# Variants of a minibinder against a DUF4292 domain-containing protein

The binder covered a largely hydrophobic surface of strands, with adjoining helical segments and loops, on the DUF4292 domain-containing protein from Imperialibacter. The 65-residue minibinder laid its third helix against nonpolar side chains there, while its other two helices and its loops added packing and polar contacts. Nothing was assayed: all structures and effects on binding were computed predictions.

Target sequence: MKNRLLPQAGLIALILFVSCNKKLAYFDFLERNKLDVQEINFDYFSTKTKINYTEGDNKINASANIRIRKDSIIWFSLTPALGIEAARGIITKDSLVVVDRLNKVYFVYTYASLSEKYNFNIDYQLLEAIFLGNPPRNIKENERVVRETDYAMVEQKEGEVTFNNYISTKTSKLEKLSIVDLPTTNTLNITYSDFQVVDEFHIFPFQSLISLVYNKPGTAEAFNTQIEIEHNKAEVEDGKKMKFPFNIPQKYERK

Starting design, the initial running best: MDDFDDDFDDDDELYNLLMRAANPEWRRFMRRHRARLRAGDPDGGPPPALALILSQFGLVTPDDF

This is the structural model for those sequences.
């Protein structure tokens, strides 16, 4: 047995040791940066909702029934007065379709057209998450986290848009979402509140306050908008299918 | 049975019902939207229902109302 095996065994052990140490440091980094976020998850979800829009002296409100199939469909029925349905719509991964009963027309919007109008990437995941009070983008291990006593703030960037997610250390729920378009300084702030238990296991915010600062392109005008969302009923349904009735009457014209 | 019910025979029957029941802000909003629609502006703002629903996601501008 010659000493040539001892040098080779030492080199192999050194390679394994270096590899093991990098793997251990990587796992330790991951655990220190873990964020506990509780998201509402379901097969079917429904709400009865009141929407109050305010911008300057312009104040508009309506009631809505909203039904959701997770990762698939958001259905809505809008009633501006006393149970009279003025419109119904369906939001899918492909499009948004709205039937306007007042004018006997319907509209079809794509995510491409919405993303162009609002100048950032809009998809189904964003719409569903904002409604439910979940983070709209999947939180990744390499994202910046600022930890405070009452919350952890996770910063996410998508192009020139910044998402700031404020996660409660007590409930692990998203309590505030801030979206800033850096070039325009247009800002969306959502504060989720009135968290209640739904169906024993789900925590859902029964109130949302949405504050929008919009800087109108080509002008010096800036607008401040407040939207108050109040749910008076919310139900989770697992195992029993919820219906999403939707049809476009033959008389109705596409606009 | 939650299918759309199109029982109103007059084009304006439902519109007039809601105009009588709605507050002044809703009446102004509905009149403005109908005027844009009849002027043939295909790039006009979203319909009132969509604008209010999209407002829950913060996807609105002042011109949508």
């Amino acid at each position: 047995m010659k000493n040539r095996l001892l040098p080779q065994a030492g080199l192999i052990a050194l390679i394994l040791f270096v590899s093991c140490n990098k793997k251990l440091a990587y796992f330790d980094f991951l655990e220190r940066n873990k964020l506990d976020v509780q998201e509402i998850n379901f097969d079917y979800f429904s709400t009865k909702t009141k929407i109050n829009y305010t911008e300057g002296d312009n104040k508009i409100n309506a009631s809505a029934n909203i039904r959701i199939r997770k990762d698939s469909i958001i259905w809505f029925s809008l009633t501006p007065a006393l149970g009279i349905e003025a419109a119904r719509g369906i939001i899918t991964k492909d499009s948004l379709v709205v039937v306007d009963r007042l004018n006997k027309v319907y509209f079809v919007y794509t995510y491409a057209s919405l993303s162009e109008k609002y100048n950032f990437n809009i998809d189904y995941q964003l719409l569903e998450a904002i409604f439910l009070g979940n983070p709209p983008r999947n939180i990744k291990e390499n994202e910046r986290v600022v930890r405070e006593t009452d919350y952890a703030m996770v910063e996410q960037k998508e192009g020139e848009v910044t998402f700031n997610n404020y996660i409660s250390t007590k409930t692990s729920k998203l309590e505030k979402l801030s979206i800033v378009d850096l070039p325009t300084t247009n800002t969306l702030n959502i504060t989720y509140s009135d968290f209640q238990v739904v169906d024993e296991f789900h925590i859902f915010p029964f109130q949302s306050l949405i504050s929008l600062v919009y800087n109108k392109p080509g002008t010096a005008e800036a607008f401040n908008t407040q939207i108050e969302i109040e749910h008076n009923k919310a139900e989770v349904e697992d195992g029993k299918k919820m219906k999403f009735p939707f049809n476009i009457p033959q008389k109705y014209e596409r606009k | 049975m939650d299918d759309f019910d199109d029982d109103f025979d007059d084009d304006d029957e439902l519109y007039n019902l809601l105009m009588r029941a709605a507050n002044p802000e809703w009446r102004r909003f509905m009149r403005r939207h109908r005027a844009r629609l009849r002027a043939g502006d295909p790039d006009g703002g979203p319909p009132p229902a969509l604008a209010l629903i999209l407002s829950q996601f913060g996807l609105v501008t002042p011109d949508d109302f």

(1) Applied to the running best, E25D with I53L was predicted to disfavor binding strongly. Binder E25 in helix 2 had rested against target K59, and binder I53 in helix 3 against target F76. The mutant could not be placed reliably, and neither of these conservative changes could be blamed alone.

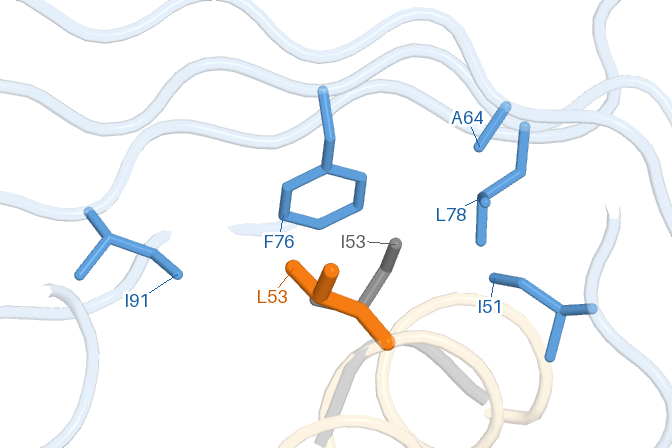
Close-up of I53L near target F76, L78 and I91, with the old side chain gray, the new one orange and target residues blue. Throughout, dashed lines are the polar contacts of just the one model drawn; some don't hold up in repeat predictions, and the text doesn't count them.

(2) With L37M, modelled binding came out far weaker than for the running best. Binder L37 in helix 2 had nestled against target N103, V105 and K255, whereas the mutant had no dependable pose. Methionine is also hydrophobic but longer and unbranched, suggesting that shape mattered here.

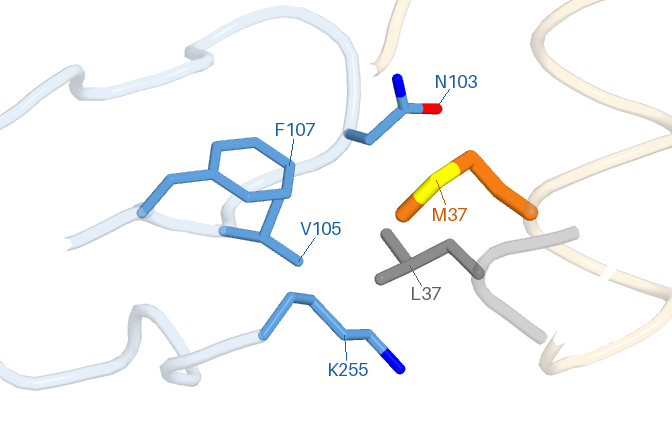
L37M beside target N103, V105, F107 and K255.

(3) L37S rated as a heavy loss for predicted binding. The binder's placement was again uncertain. Small, polar serine probably could not replace leucine's packing against target V105 and its neighbors.

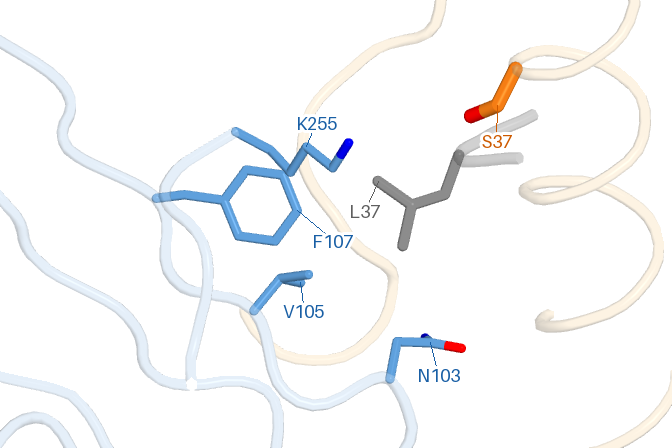
L37S laid onto the earlier design's pose, near target N103, V105, F107 and K255.

(4) F57K, applied to the running best, was computed to disfavor binding sharply. Binder F57 in helix 3 had sat against target L127, I130 and F131. No trustworthy pose emerged, plausibly because this nonpolar patch offered nothing to offset the burial of lysine's charge.

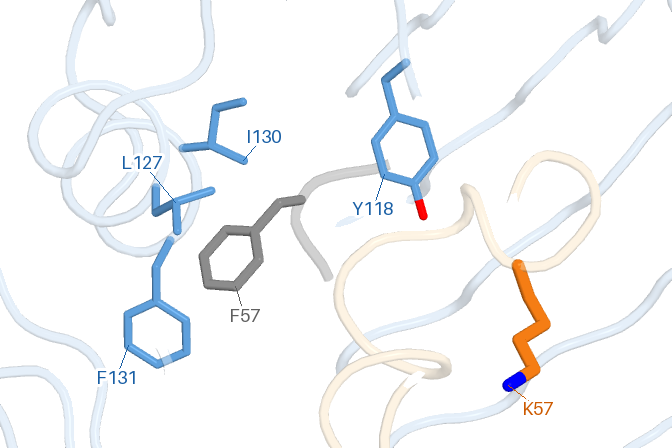
F57K laid onto the earlier design's pose, near target Y118, L127, I130 and F131.

(5) With F8E and D10W, predicted binding came out weaker, so the starting design remained the running best. In the binder's opening loop, position 8 lost its backbone hydrogen bond to target K104, and position 10 went from grazing K104 to lying against target R101. Binder F4 also left target E85, R88 and V99, so the tryptophan contact apparently did not compensate for a loosened loop.

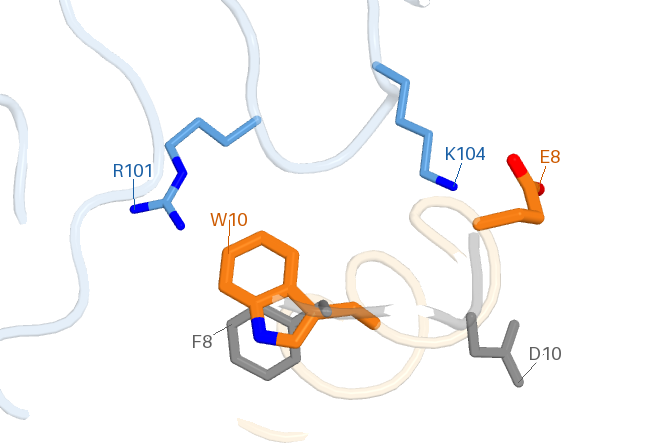
D10W and F8E beside target R101 and K104.

(6) D63E rated as a gain for predicted binding and was carried forward. Neither aspartate nor the longer glutamate held a steady target contact from this position in the binder's tail. Hydrogen bonds from binder F4 to target N247 and from binder H33 to target D100 disappeared, so the contacts did not explain the gain.

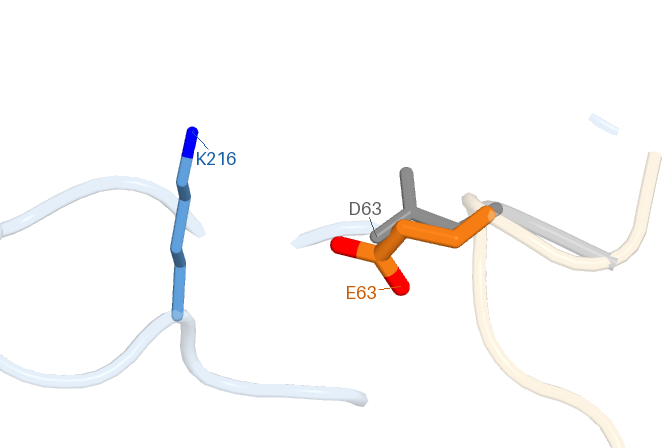
D63E beside target K216.

(7) Applied to the running best, M1Q with F57I was expected to disfavor binding. Binder position 1 had no lasting contact before or after, and I57 met target L127 and I130 as F57 had. Binder E63 gained a salt bridge to target K216, while binder R28 lost its hydrogen bond to target N58. Isoleucine may have filled the patch less fully, although its effect was not isolated.

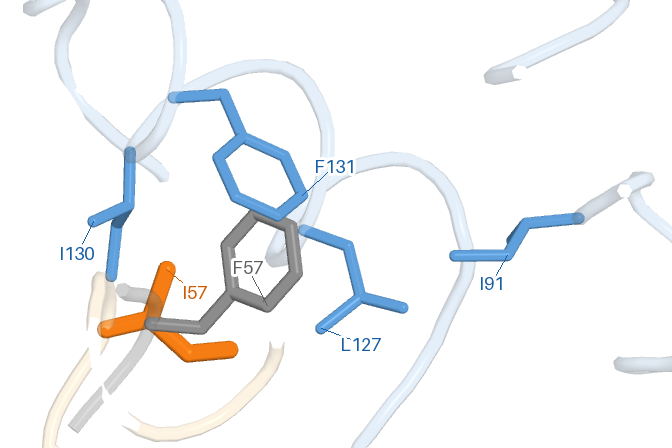
F57I among target I91, L127, I130 and F131.

(8) With A22F and R34K, computed binding fell below that of the running best. Binder loop residue A22 had only brushed target A81, and F22 reached target L82. In helix 2, however, lysine kept neither of arginine's hydrogen bonds, to target N103 and the L102 backbone, perhaps for lack of the broad guanidinium group. Binder L14 also lost its packing against target I84, R101 and L102.

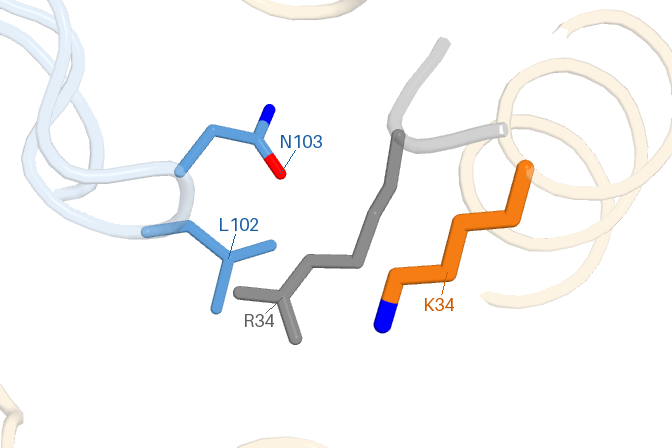
R34K beside target L102 and N103.

(9) P46Y with D64F amounted to a loss for predicted binding. Binder loop residue P46 had skimmed target Y109 and K117, whereas Y46 leaned on target F107. Binder F64 lay against target Y118 but gave up aspartate's hydrogen bond to it and the salt bridge to target K117. The added aromatic packing may not have repaid those polar losses.

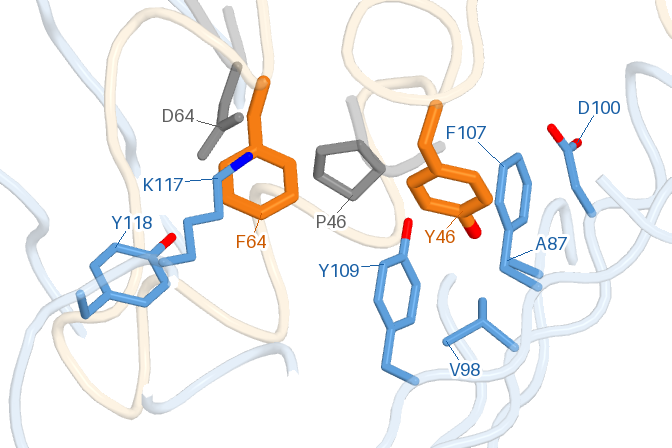
P46Y and D64F near target F107, Y109, K117 and Y118.

(10) Applied together, L18F and I53F were predicted to favor binding strongly, and both joined the running best. In helix 1, binder F18 retained target P80, I84 and L102 and added A81. In helix 3, binder F53 retained target F76 and L78 and added I66, while neighboring binder L52 gained target N61 and A62. The larger rings probably filled spare hydrophobic space, but their contributions could not be separated.

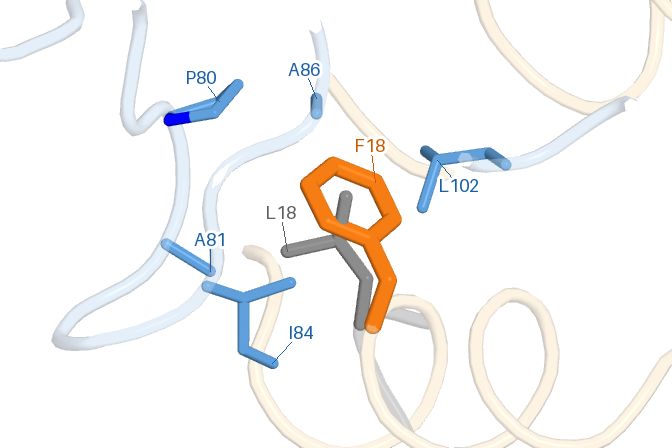
L18F among target P80, A81, I84 and L102.

(11) With Y15A and L50I, modelled binding came out weaker than for the new running best. Shortening binder Y15 in helix 1 left only a glancing contact with target L102. In helix 3, binder I50 kept target V98 but lost Y109. Both changes thinned the nonpolar packing, and either could have been responsible.

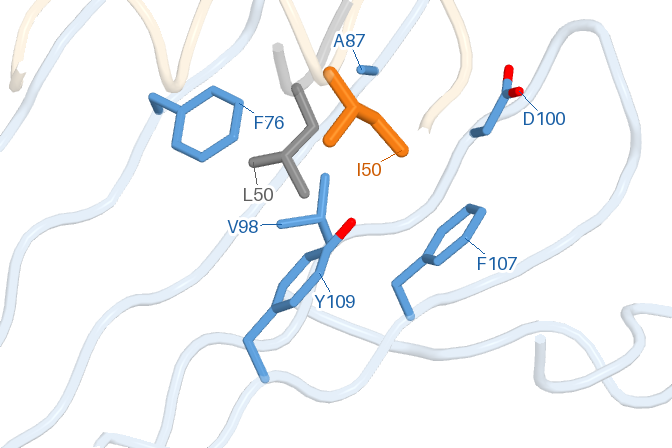
L50I near target F76, V98, F107 and Y109.

(12) L37T with S55W rated as a major setback for predicted binding. Binder T37 touched target V105 and K255, where leucine had touched N103 and K255. In helix 3, W55 lost serine's contact with target I227, and the pose shifted, separating binder F53 from target L78. Tryptophan may have been too bulky, though the earlier position 37 mutants made threonine suspect too.

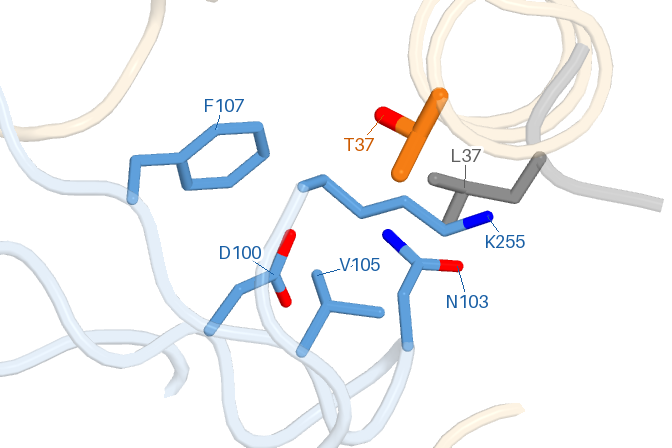
L37T beside target N103, V105 and K255.

(13) Applied to the running best, L52I with F57D was computed to disfavor binding severely. Binder L52 in helix 3 had spanned target I51, Y53, I60, N61 and A62; in the shifted pose, isoleucine kept only Y53. Aspartate at binder position 57 lost hold of target L127, I130 and F131. As with F57K, charge seemed unsuited to that patch.

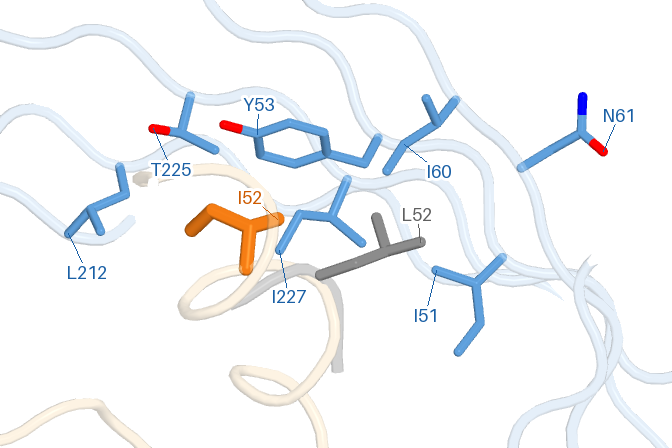
L52I near target I51, Y53, I60 and N61.

(14) With L59E, predicted binding came out far weaker than for the running best. Binder L59, in the loop after helix 3, had packed against target Y118 and I122 and made a backbone hydrogen bond to Y118. Glutamate kept none of this and the binder adopted a different pose, suggesting that leucine served as a hydrophobic anchor.

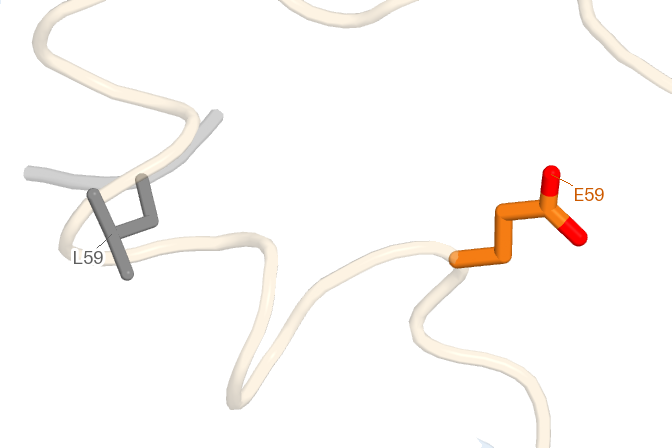
L59E with the old binder laid onto the new pose and no target residue close enough to draw.

(15) P62K counted as a loss for modelled binding. Binder P62 in the tail had contacted target Y214 and F223, but lysine retained only F223. Nearby, binder L59 lost its hydrogen bond to target Y118, and binder V60 and T61 lost packing. Proline's rigid ring may have both suited the aromatic surface and organized the tail.

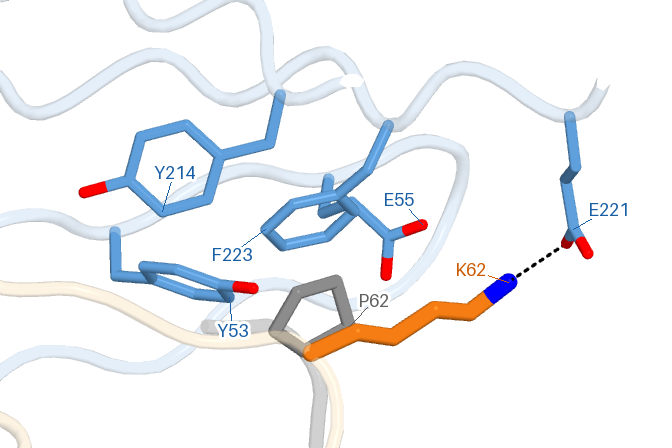
P62K near target Y53, Y214 and F223.

(16) Applied to the running best, F29I with G44P was predicted to favor binding, and both were kept. Binder I29 in helix 2 held target I60 but no longer reached N58, while binder loop residue P44 grazed target F107 where glycine had made no steady contact. Binder P46 gained target K117, and binder P47 gained target V98 and D100. Proline may have stiffened this loop into a better fit, but neither change was tested alone.

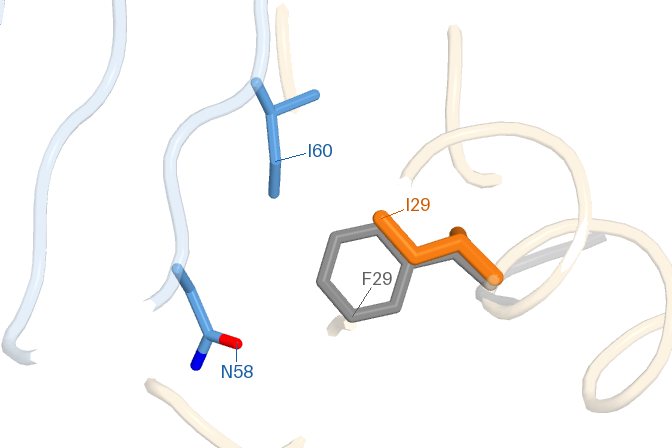
F29I beside target N58 and I60.

(17) With D3W, computed binding came out about equal to the running best, and the change was not kept. Neither side chain engaged the target steadily from the binder's opening loop. Binder F53 lost contact with target I91 without evident cost.

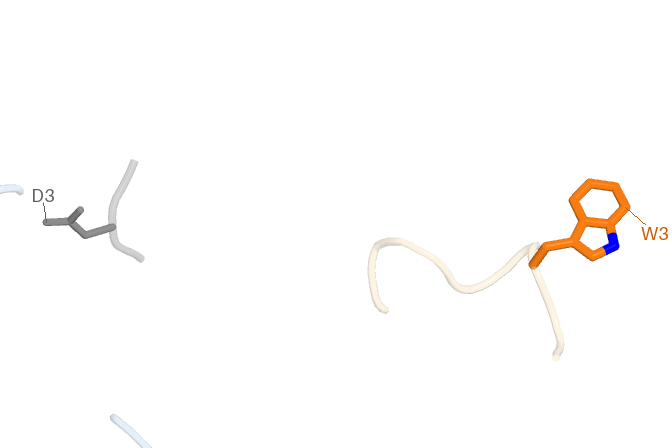
D3W with the old binder laid onto the new pose and no target residue close enough to draw.

The overall best design was mutant 16, which carried L18F, F29I, G44P, I53F and D63E. Its predicted binding was far stronger than that of the starting design, and its interface was modelled with confidence.

Final sequence: MDDFDDDFDDDDELYNLFMRAANPEWRRIMRRHRARLRAGDPDPGPPPALALFLSQFGLVTPEDF

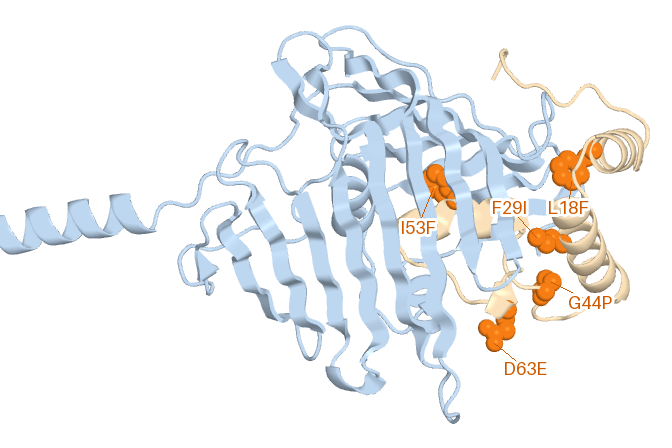
The whole final complex, with the target pale blue, the binder pale orange and side chains that differ from the start as orange spheres.

The predictions favored a hydrophobic interface centered on binder helix 3: L50 against target V98 and Y109, L52 against target I51, Y53 and I60, F53 against target I66, F76 and L78, and F57 against target L127, I130 and F131. Phenylalanines at binder positions 18 and 53 were favored as a pair, as were I29 and P44. Single changes supported keeping phenylalanine at binder position 57, leucine at 37 and 59, and proline at 62.

Around this core, the favored design had polar links from binder R34 to target N103, from binder D64 to target K117 and from binder E63 to target K216, although the last was not steady when E63 was introduced. The predictions weighed most clearly against charge at binder positions 57 and 59 and against replacing L37, even with methionine. Aromatic additions were favored in the mutant where they extended existing nonpolar contacts, but not in those that also gave up hydrogen bonds or a salt bridge at the changed positions.